The target is MinC, the septum site-determining protein of Salmonella enterica, which helps keep cells from dividing near their poles. The site is an exposed β-strand, running from Cys15 to Val19, together with the neighbouring stretch around Phe10.

The target sequence used here is: MFRFVPVSAFMAPQCDLIVTSHVSAGAELIADGNIHVYGMMRGRALAGASGDREAQIFCTHLTAELVSIAGVYWLSDKIPAEFYGKAARLRLADNALTVQPLN

The starting design is a 63-residue minibinder: RSNTMILDIDPDDDNPDLVKFAVIVEDKDGKVKVYEGRSPSGSPEDIIEVFRKASEKAKEILR

Backbone model:
């Protein structure tokens, strides 16, 4: 049957956001700091939402519709295929999103 | 700059169709506040409302 899946926007002003559950398609996480998702990240994650270019996104299963750090974003089609569904760390380097393995 | 907010969501121990949650946040004075609860039913509407209330409470704590 259904697993729990959050379906609304959740905002963490002035905070890092740590989510210990799956994030459903259509759900939106917005944080001024970092975002950590210990579950499937199917929805949208917007870290550094007030402009913090040092914010990062960490997830155990990168299946997102959109990821953004300080307004620099990828839609799902820009996520390198080898990282889709994998544990991943996203950050900005030279004004571009980068993704690397989450050891 | 960064306080930390943890959104901890699990199925309820006694009834896995329900959710229990905790929002753990540091307020502006540096004190850790915990707001917890559970959905009153397994209906999507009740679960969505629980999430909405948790988000509003977190914003109040951080104001």
């Amino acid at each position: 049957m259904f697993r729990f899946v959050p379906v609304s926007a959740f905002m963490a002003p002035q905070c890092d956001l740590i989510v210990t559950s799956h994030v459903s398609a259509g759900a939106e996480l917005i944080a001024d700091g970092n975002i950590h998702v210990y579950g499937m990240m199917r929805g949208r994650a917007l870290a550094g939402a007030s402009g913090d270019r040092e914010a990062q996104i960490f997830c155990t299963h990168l299946t997102a519709e959109l990821v953004s750090i300080a307004g620099v974003y990828w839609l799902s089609d820009k996520i390198p295929a080898e990282f889709y569904g994998k544990a991943a760390r996203l950050r900005l380097a030279d004004n571009a999103l980068t993704v690397q393995p989450l050891n | 700059r960064s306080n930390t907010m943890i959104l901890d969501i699990d199925p309820d121990d006694d009834n896995p169709d329900l959710v229990k949650f905790a929002v753990i946040v540091e307020d502006k004075d540096g004190k850790v506040k915990v707001y917890e609860g559970r959905s009153p039913s397994g209906s999507p509407e009740d679960i969505i409302e629980v999430f909405r209330k948790a988000s509003e409470k977190a914003k109040e704590i951080l104001r």

Every structure and binding effect below is a computational prediction, with no experimental measurement behind it.

The binder lays its first strand alongside the target's. Binder Asn3, Met5 and Leu7 make backbone hydrogen bonds to target Gln14, Asp16, Ile18 and Thr20. Side chains alternate along a strand, so binder residues 5 and 7 face target Phe10, while 4 and 6 lie over target Ile18. A binder helix adds contacts through positions 51, 55, 59 and 62. Each step mutates the parent, meaning the best design so far, and is compared with it.

Step 1, p.Arg1Gln + p.Met5Arg, gives a poorer predicted binder, which cannot be placed on the target with confidence. Binder Arg1 has no lasting contact to lose, but Met5 nestles among target Phe10, Ala12, Cys15 and Leu17. Putting a charge in that greasy hollow is the likelier problem. The starting design remains the parent.

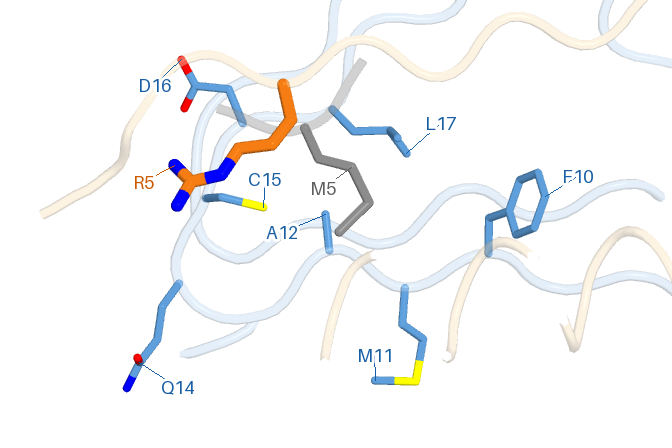
p.Met5Arg beside target Phe10, Ala12, Cys15 and Leu17, with the old side chain gray, the new one orange and target residues blue. These views use one predicted model apiece and draw its polar contacts as dashes; a bond that most other predictions lack is treated as absent in the text.

Step 2, p.Met5Ile + p.Ile6Thr, ranks higher and becomes the parent. Binder Ile5 keeps methionine's hydrophobic partners and its backbone bonds, Thr6 still rests on target Ile18, and binder Ile9 now reaches target Ser21. Isoleucine and threonine both branch at the β-carbon, which favors strand geometry. A steadier strand could explain the gain, though the two mutations cannot be judged separately.

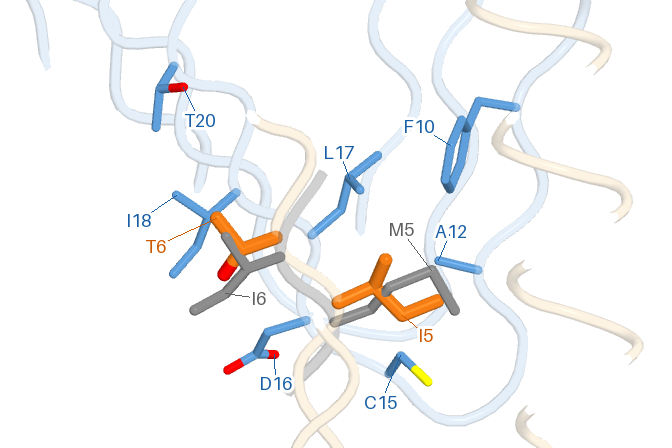
p.Met5Ile + p.Ile6Thr, with target Phe10, Ala12, Cys15, Leu17 and Ile18.

For step 3, p.Ser2Arg + p.Ser55Glu, the predicted effect is positive. In the binder's opening loop, Ser2 offers a hydrogen bond to target Asp16; the longer Arg2 lies against target Gln14, Cys15 and Gly33 and forms a salt bridge with Asp52. On the helix, Glu55 gives up serine's bond to the backbone of target Met11 but packs against both Phe10 and Met11. The added reach seems to outweigh losing binder Asn3's bond to target Gln14 and Leu62's packing on target Cys15. Both mutations are carried forward.

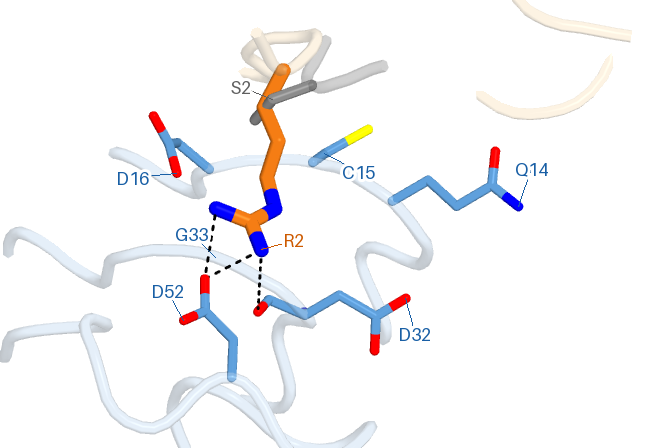
p.Ser2Arg, with target Gln14, Cys15, Asp16, Gly33 and Asp52.

Step 4, p.Ile5Val + p.Thr6Asp + p.Asp10Asn, ranks far lower and is dropped. No reliable pose emerges, so only the old contacts can guide an explanation. Valine would fill less of the hollow by target Phe10, and aspartate, a poor strand former, would set a charge against target Ile18. Binder Asp10 has no steady partner, making its replacement a less obvious cause.

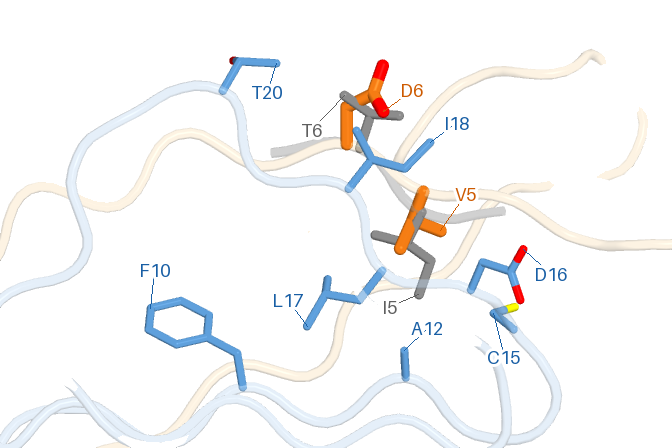
p.Ile5Val + p.Thr6Asp, with target Phe10, Cys15, Leu17 and Ile18.

With step 5, p.Ile5Glu + p.Ala54Met + p.Leu62Arg, the predicted effect is strongly negative, and the binder's position becomes uncertain. In the parent, helix residues Ala54 and Leu62 only graze target Phe10 and Cys15, respectively, whereas Ile5 is surrounded by nonpolar side chains. Burying glutamate there would strip it of water without supplying an opposite charge, although the larger helix residues may also contribute. The parent stays.

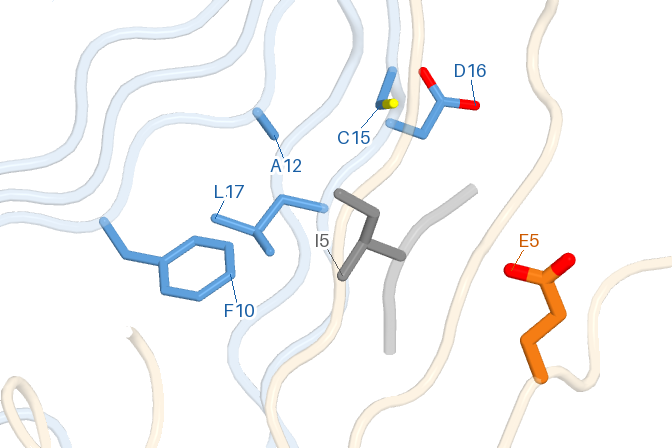
p.Ile5Glu laid onto the parent's pose, with target Phe10, Ala12, Cys15 and Leu17.

Step 6, p.Asp8Glu + p.Leu62Phe, yields a poorer predicted binder. Binder Asp8 hydrogen-bonds to target Thr20, but glutamate, one carbon longer, merely brushes it. Phe62 does settle against target Cys15, and binder Phe51 reaches target Leu29, yet binder Leu7 loses target Phe10. The new packing apparently fails to repay what the strand gives up, and neither mutation is kept.

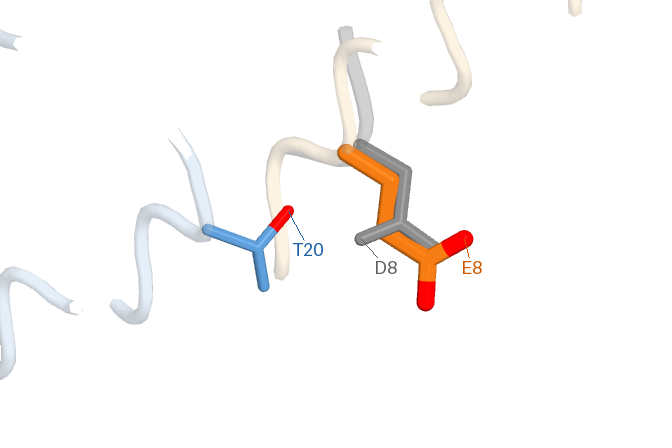
p.Asp8Glu next to target Thr20.

Step 7, p.Ile9Leu + p.Phe51Leu, leaves the predicted ranking about level. Binder residue 9 trades faint contact with target Thr20 and Ser21 for packing on Arg3. On the helix, Phe51 only skims target Pro6, Ser8 and Phe10, and leucine is similarly loose against Val5 and Phe10. One marginal fit seems to replace another, and the parent is retained.

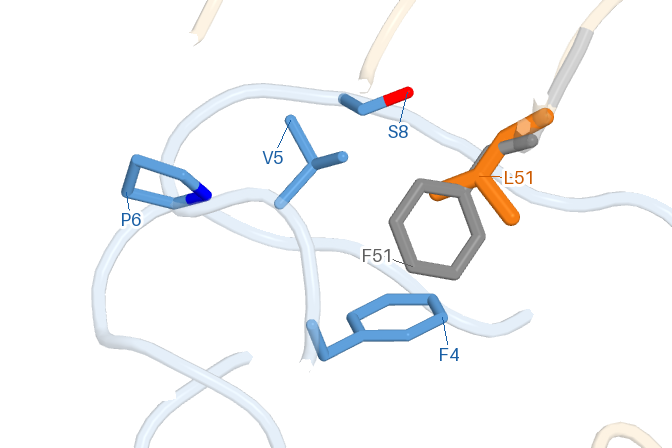
p.Phe51Leu, with target Phe4, Val5, Pro6 and Ser8.

Step 8, p.Asn3Phe + p.Leu7Val, ranks lower. Binder Phe3 adds packing on target Cys15 and regains the backbone bond to Gln14. Val7 preserves the strand's hydrogen bonds but no longer reaches target Phe10 and Leu17 as leucine does. The pose shifts, drawing binder Arg2 off target Gly33 and Ile5 off target Ala12, while Phe51 meets target Val19. Backbone pairing probably needs the support of side-chain packing here. The variant is set aside.

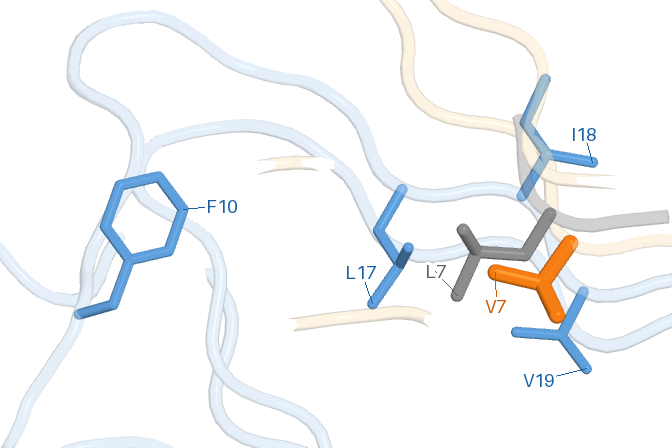
p.Leu7Val, with target Phe10, Leu17, Ile18 and Val19.

The predicted effect of step 9, p.Glu55Phe + p.Leu62Phe, is negative. Binder Phe55 packs against target Phe10 and Leu17, abandoning glutamate's contact with Met11, and Phe62 again meets target Cys15. The binder moves, so that its Phe51 gains target Phe10 while its Ile5 loses it. Bulky rings on the helix may be crowding the strand away from its hydrophobic partner. The parent is unchanged.

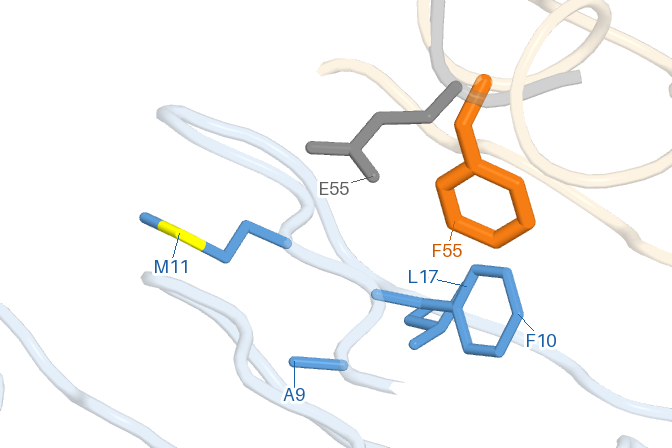
p.Glu55Phe, with target Ala9, Phe10, Met11 and Leu17.

Step 10, p.Leu7Phe + p.Asp10Gly, is a poorer predicted binder and is discarded. Binder Phe7 keeps leucine's contacts and adds target Val19, while Gly10 comes just within reach of target Arg3. Other contacts appear, including binder Ala58 on target Phe10, and Ile5 slips off target Ala12. These changes do not readily explain the decline. The ring may fit awkwardly, or flexible glycine may loosen the strand.

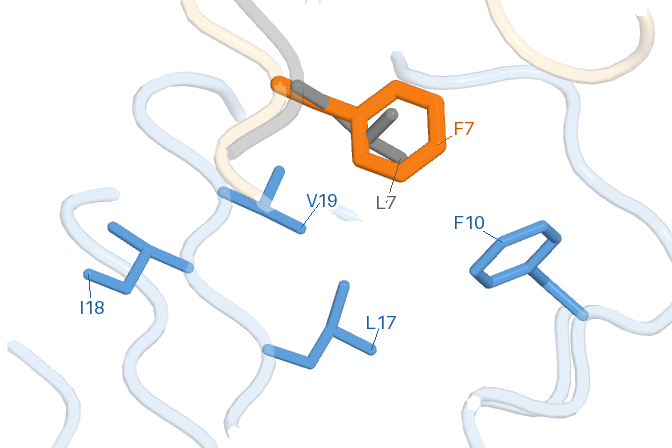
p.Leu7Phe, with target Phe10, Leu17, Ile18 and Val19.

Step 11, p.Ile5Lys + p.Glu55Thr, ranks much lower and produces no trustworthy pose. Threonine shortens the binder side chain that covers target Phe10 and Met11, and lysine brings a charge to the hollow that binder Ile5 fills. Arginine, glutamate and lysine at position 5 have each now accompanied an unresolved pose, which suggests that the hollow rejects charge of either sign. The parent stays.

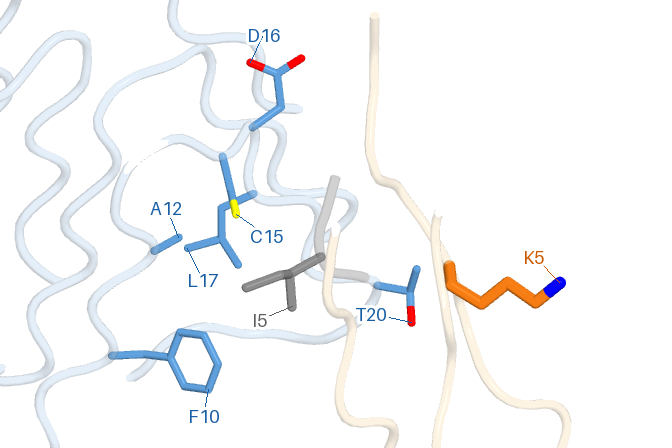
p.Ile5Lys laid onto the parent's pose, with target Phe10, Ala12, Cys15 and Leu17.

For step 12, p.Leu7Phe + p.Pro11Ser, the predicted effect is negative, so it is not adopted. Binder Phe7 makes the same contacts as leucine, Ser11 swaps proline's light touch on target Arg3 for one on Met1, and Leu62 packs on target Cys15. The contacts offer no clear cause. Since Phe7 has now ranked lower with two different companions, leucine's shape may suit this spot better, though losing proline's rigidity could also matter.

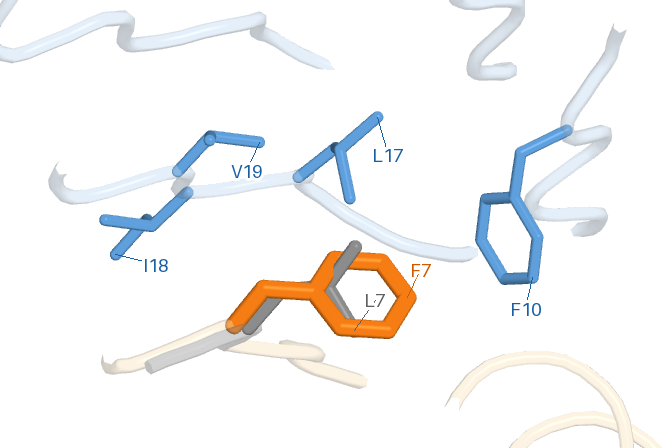
p.Leu7Phe beside target Phe10, Leu17 and Val19.

Step 13, p.Ile9Leu + p.Phe51Ser, is a better predicted binder and becomes the parent. Binder Ser51 replaces a loosely placed ring with a hydrogen bond to the backbone of target Ser8. Leu9 now packs on target Val5 and Val7 and bonds through its backbone to Ser21, while binder Leu7 also gains target Val7. Step 7 differs only in having leucine at 51, so serine makes the difference between those two variants. Its small, polar side chain may let this stretch of the target settle against Leu9.

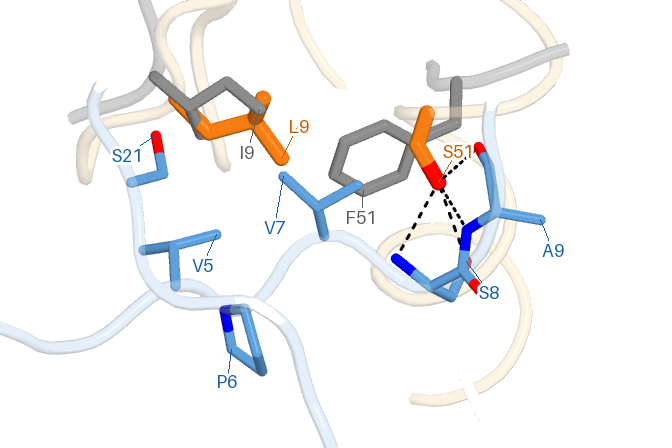
p.Ile9Leu + p.Phe51Ser, with target Val5, Val7, Ser8 and Ser21.

Step 14, p.Ile5Val + p.Leu62Val, ranks lower than this new parent, which is kept. Binder Val5 retains the backbone bonds and target Phe10, Cys15 and Leu17, but falls short of Ala12. Residue 62 remains only lightly in contact with target Cys15. Binder Arg2 packs on target Asp52 and Lys59 on target Pro13, yet these additions seem not to offset a less completely filled hollow.

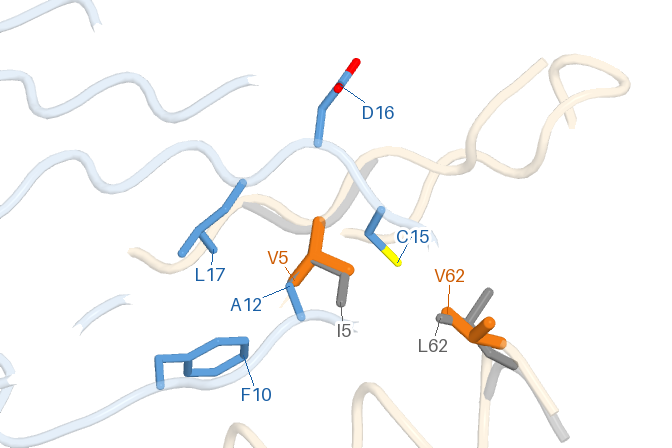
p.Ile5Val + p.Leu62Val, with target Phe10, Ala12, Cys15 and Leu17.

Step 15, p.Asn3Tyr + p.Ile5Val, makes a poorer predicted binder and is not carried forward. Binder Tyr3 adds a backbone bond to target Gln14, but Val5 again misses Ala12. Along the helix, Ile47 gains target Pro6 and Leu62 gains target Cys15, while Ile48 loses its backbone bond to target Ser8. Every variant with Val5 has ranked lower, consistent with valine being too small, although it is never tested alone.

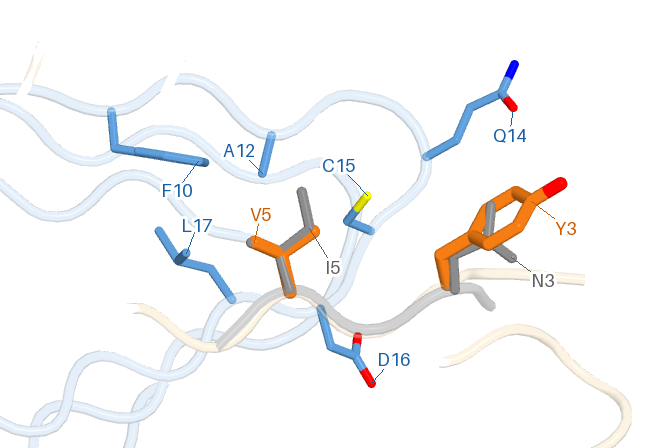
p.Asn3Tyr + p.Ile5Val, with target Phe10, Ala12, Gln14, Cys15 and Leu17.

The predicted effect of step 16, p.Thr4Ile + p.Leu18Arg + p.Asp29Lys, is positive, and all three mutations are kept. Binder Thr4 rests on target Ile18 alone; isoleucine, also β-branched but more hydrophobic, covers both Ile18 and Asp16. Binder Arg2 also packs against target Asp52. Binder loop positions 18 and 29 have no lasting target contact before or after. Ile4 is the most direct explanation, but the added positive charge could act on the fold or at a distance.

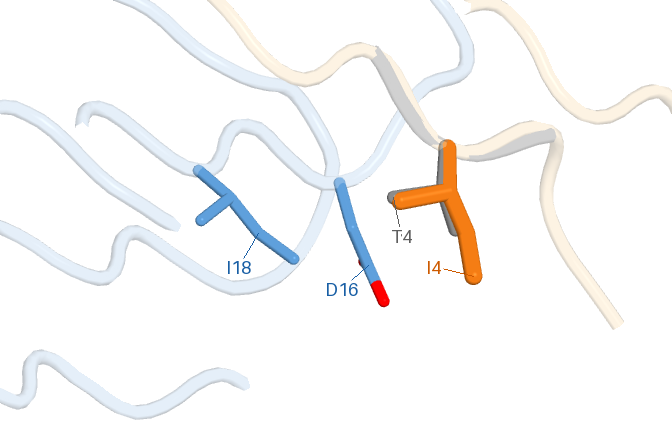
p.Thr4Ile, with target Asp16 and Ile18.

The step 16 design is the best overall, a far better predicted binder than the starting design, with a confidently modelled interface. Its sequence is: RRNIITLDLDPDDDNPDRVKFAVIVEDKKGKVKVYEGRSPSGSPEDIIEVSRKAEEKAKEILR

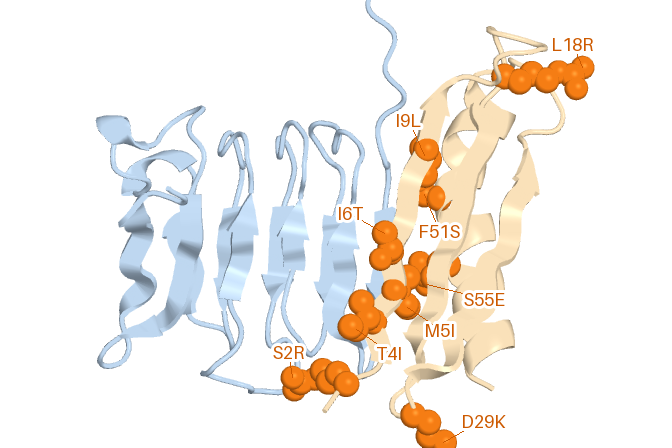
The final complex, with the target pale blue, the binder pale orange and side chains that differ from the start as orange spheres.

For this target, the predictions favor a binder strand that pairs its backbone with target Asp16, Ile18 and Thr20 and supports that pairing with well-sized hydrophobic side chains. Isoleucine at binder position 5 and leucine at 7 suit the patch around target Phe10. On the opposite face, Ile4 and Thr6 cover target Ile18, and the short Asp8 bonds to target Thr20. At the strand's two ends, the favored design has a long, positive Arg2 reaching target Asp52 and a nonpolar Leu9 against target Val5 and Val7. Its helix offers a small, polar Ser51 to target Ser8 and a longer Glu55 to target Phe10 and Met11.

Above all, the predictions argue against charge at binder position 5. They also disfavor variants with valine at 5 or 7, aspartate at 6, glutamate at 8, or aromatic rings at 3, 7, 55 or 62, although each of these comes with other mutations. Additional contacts often appear in lower-ranked designs, so the modelled fit of the central strand is a better guide than the amount of surface touched.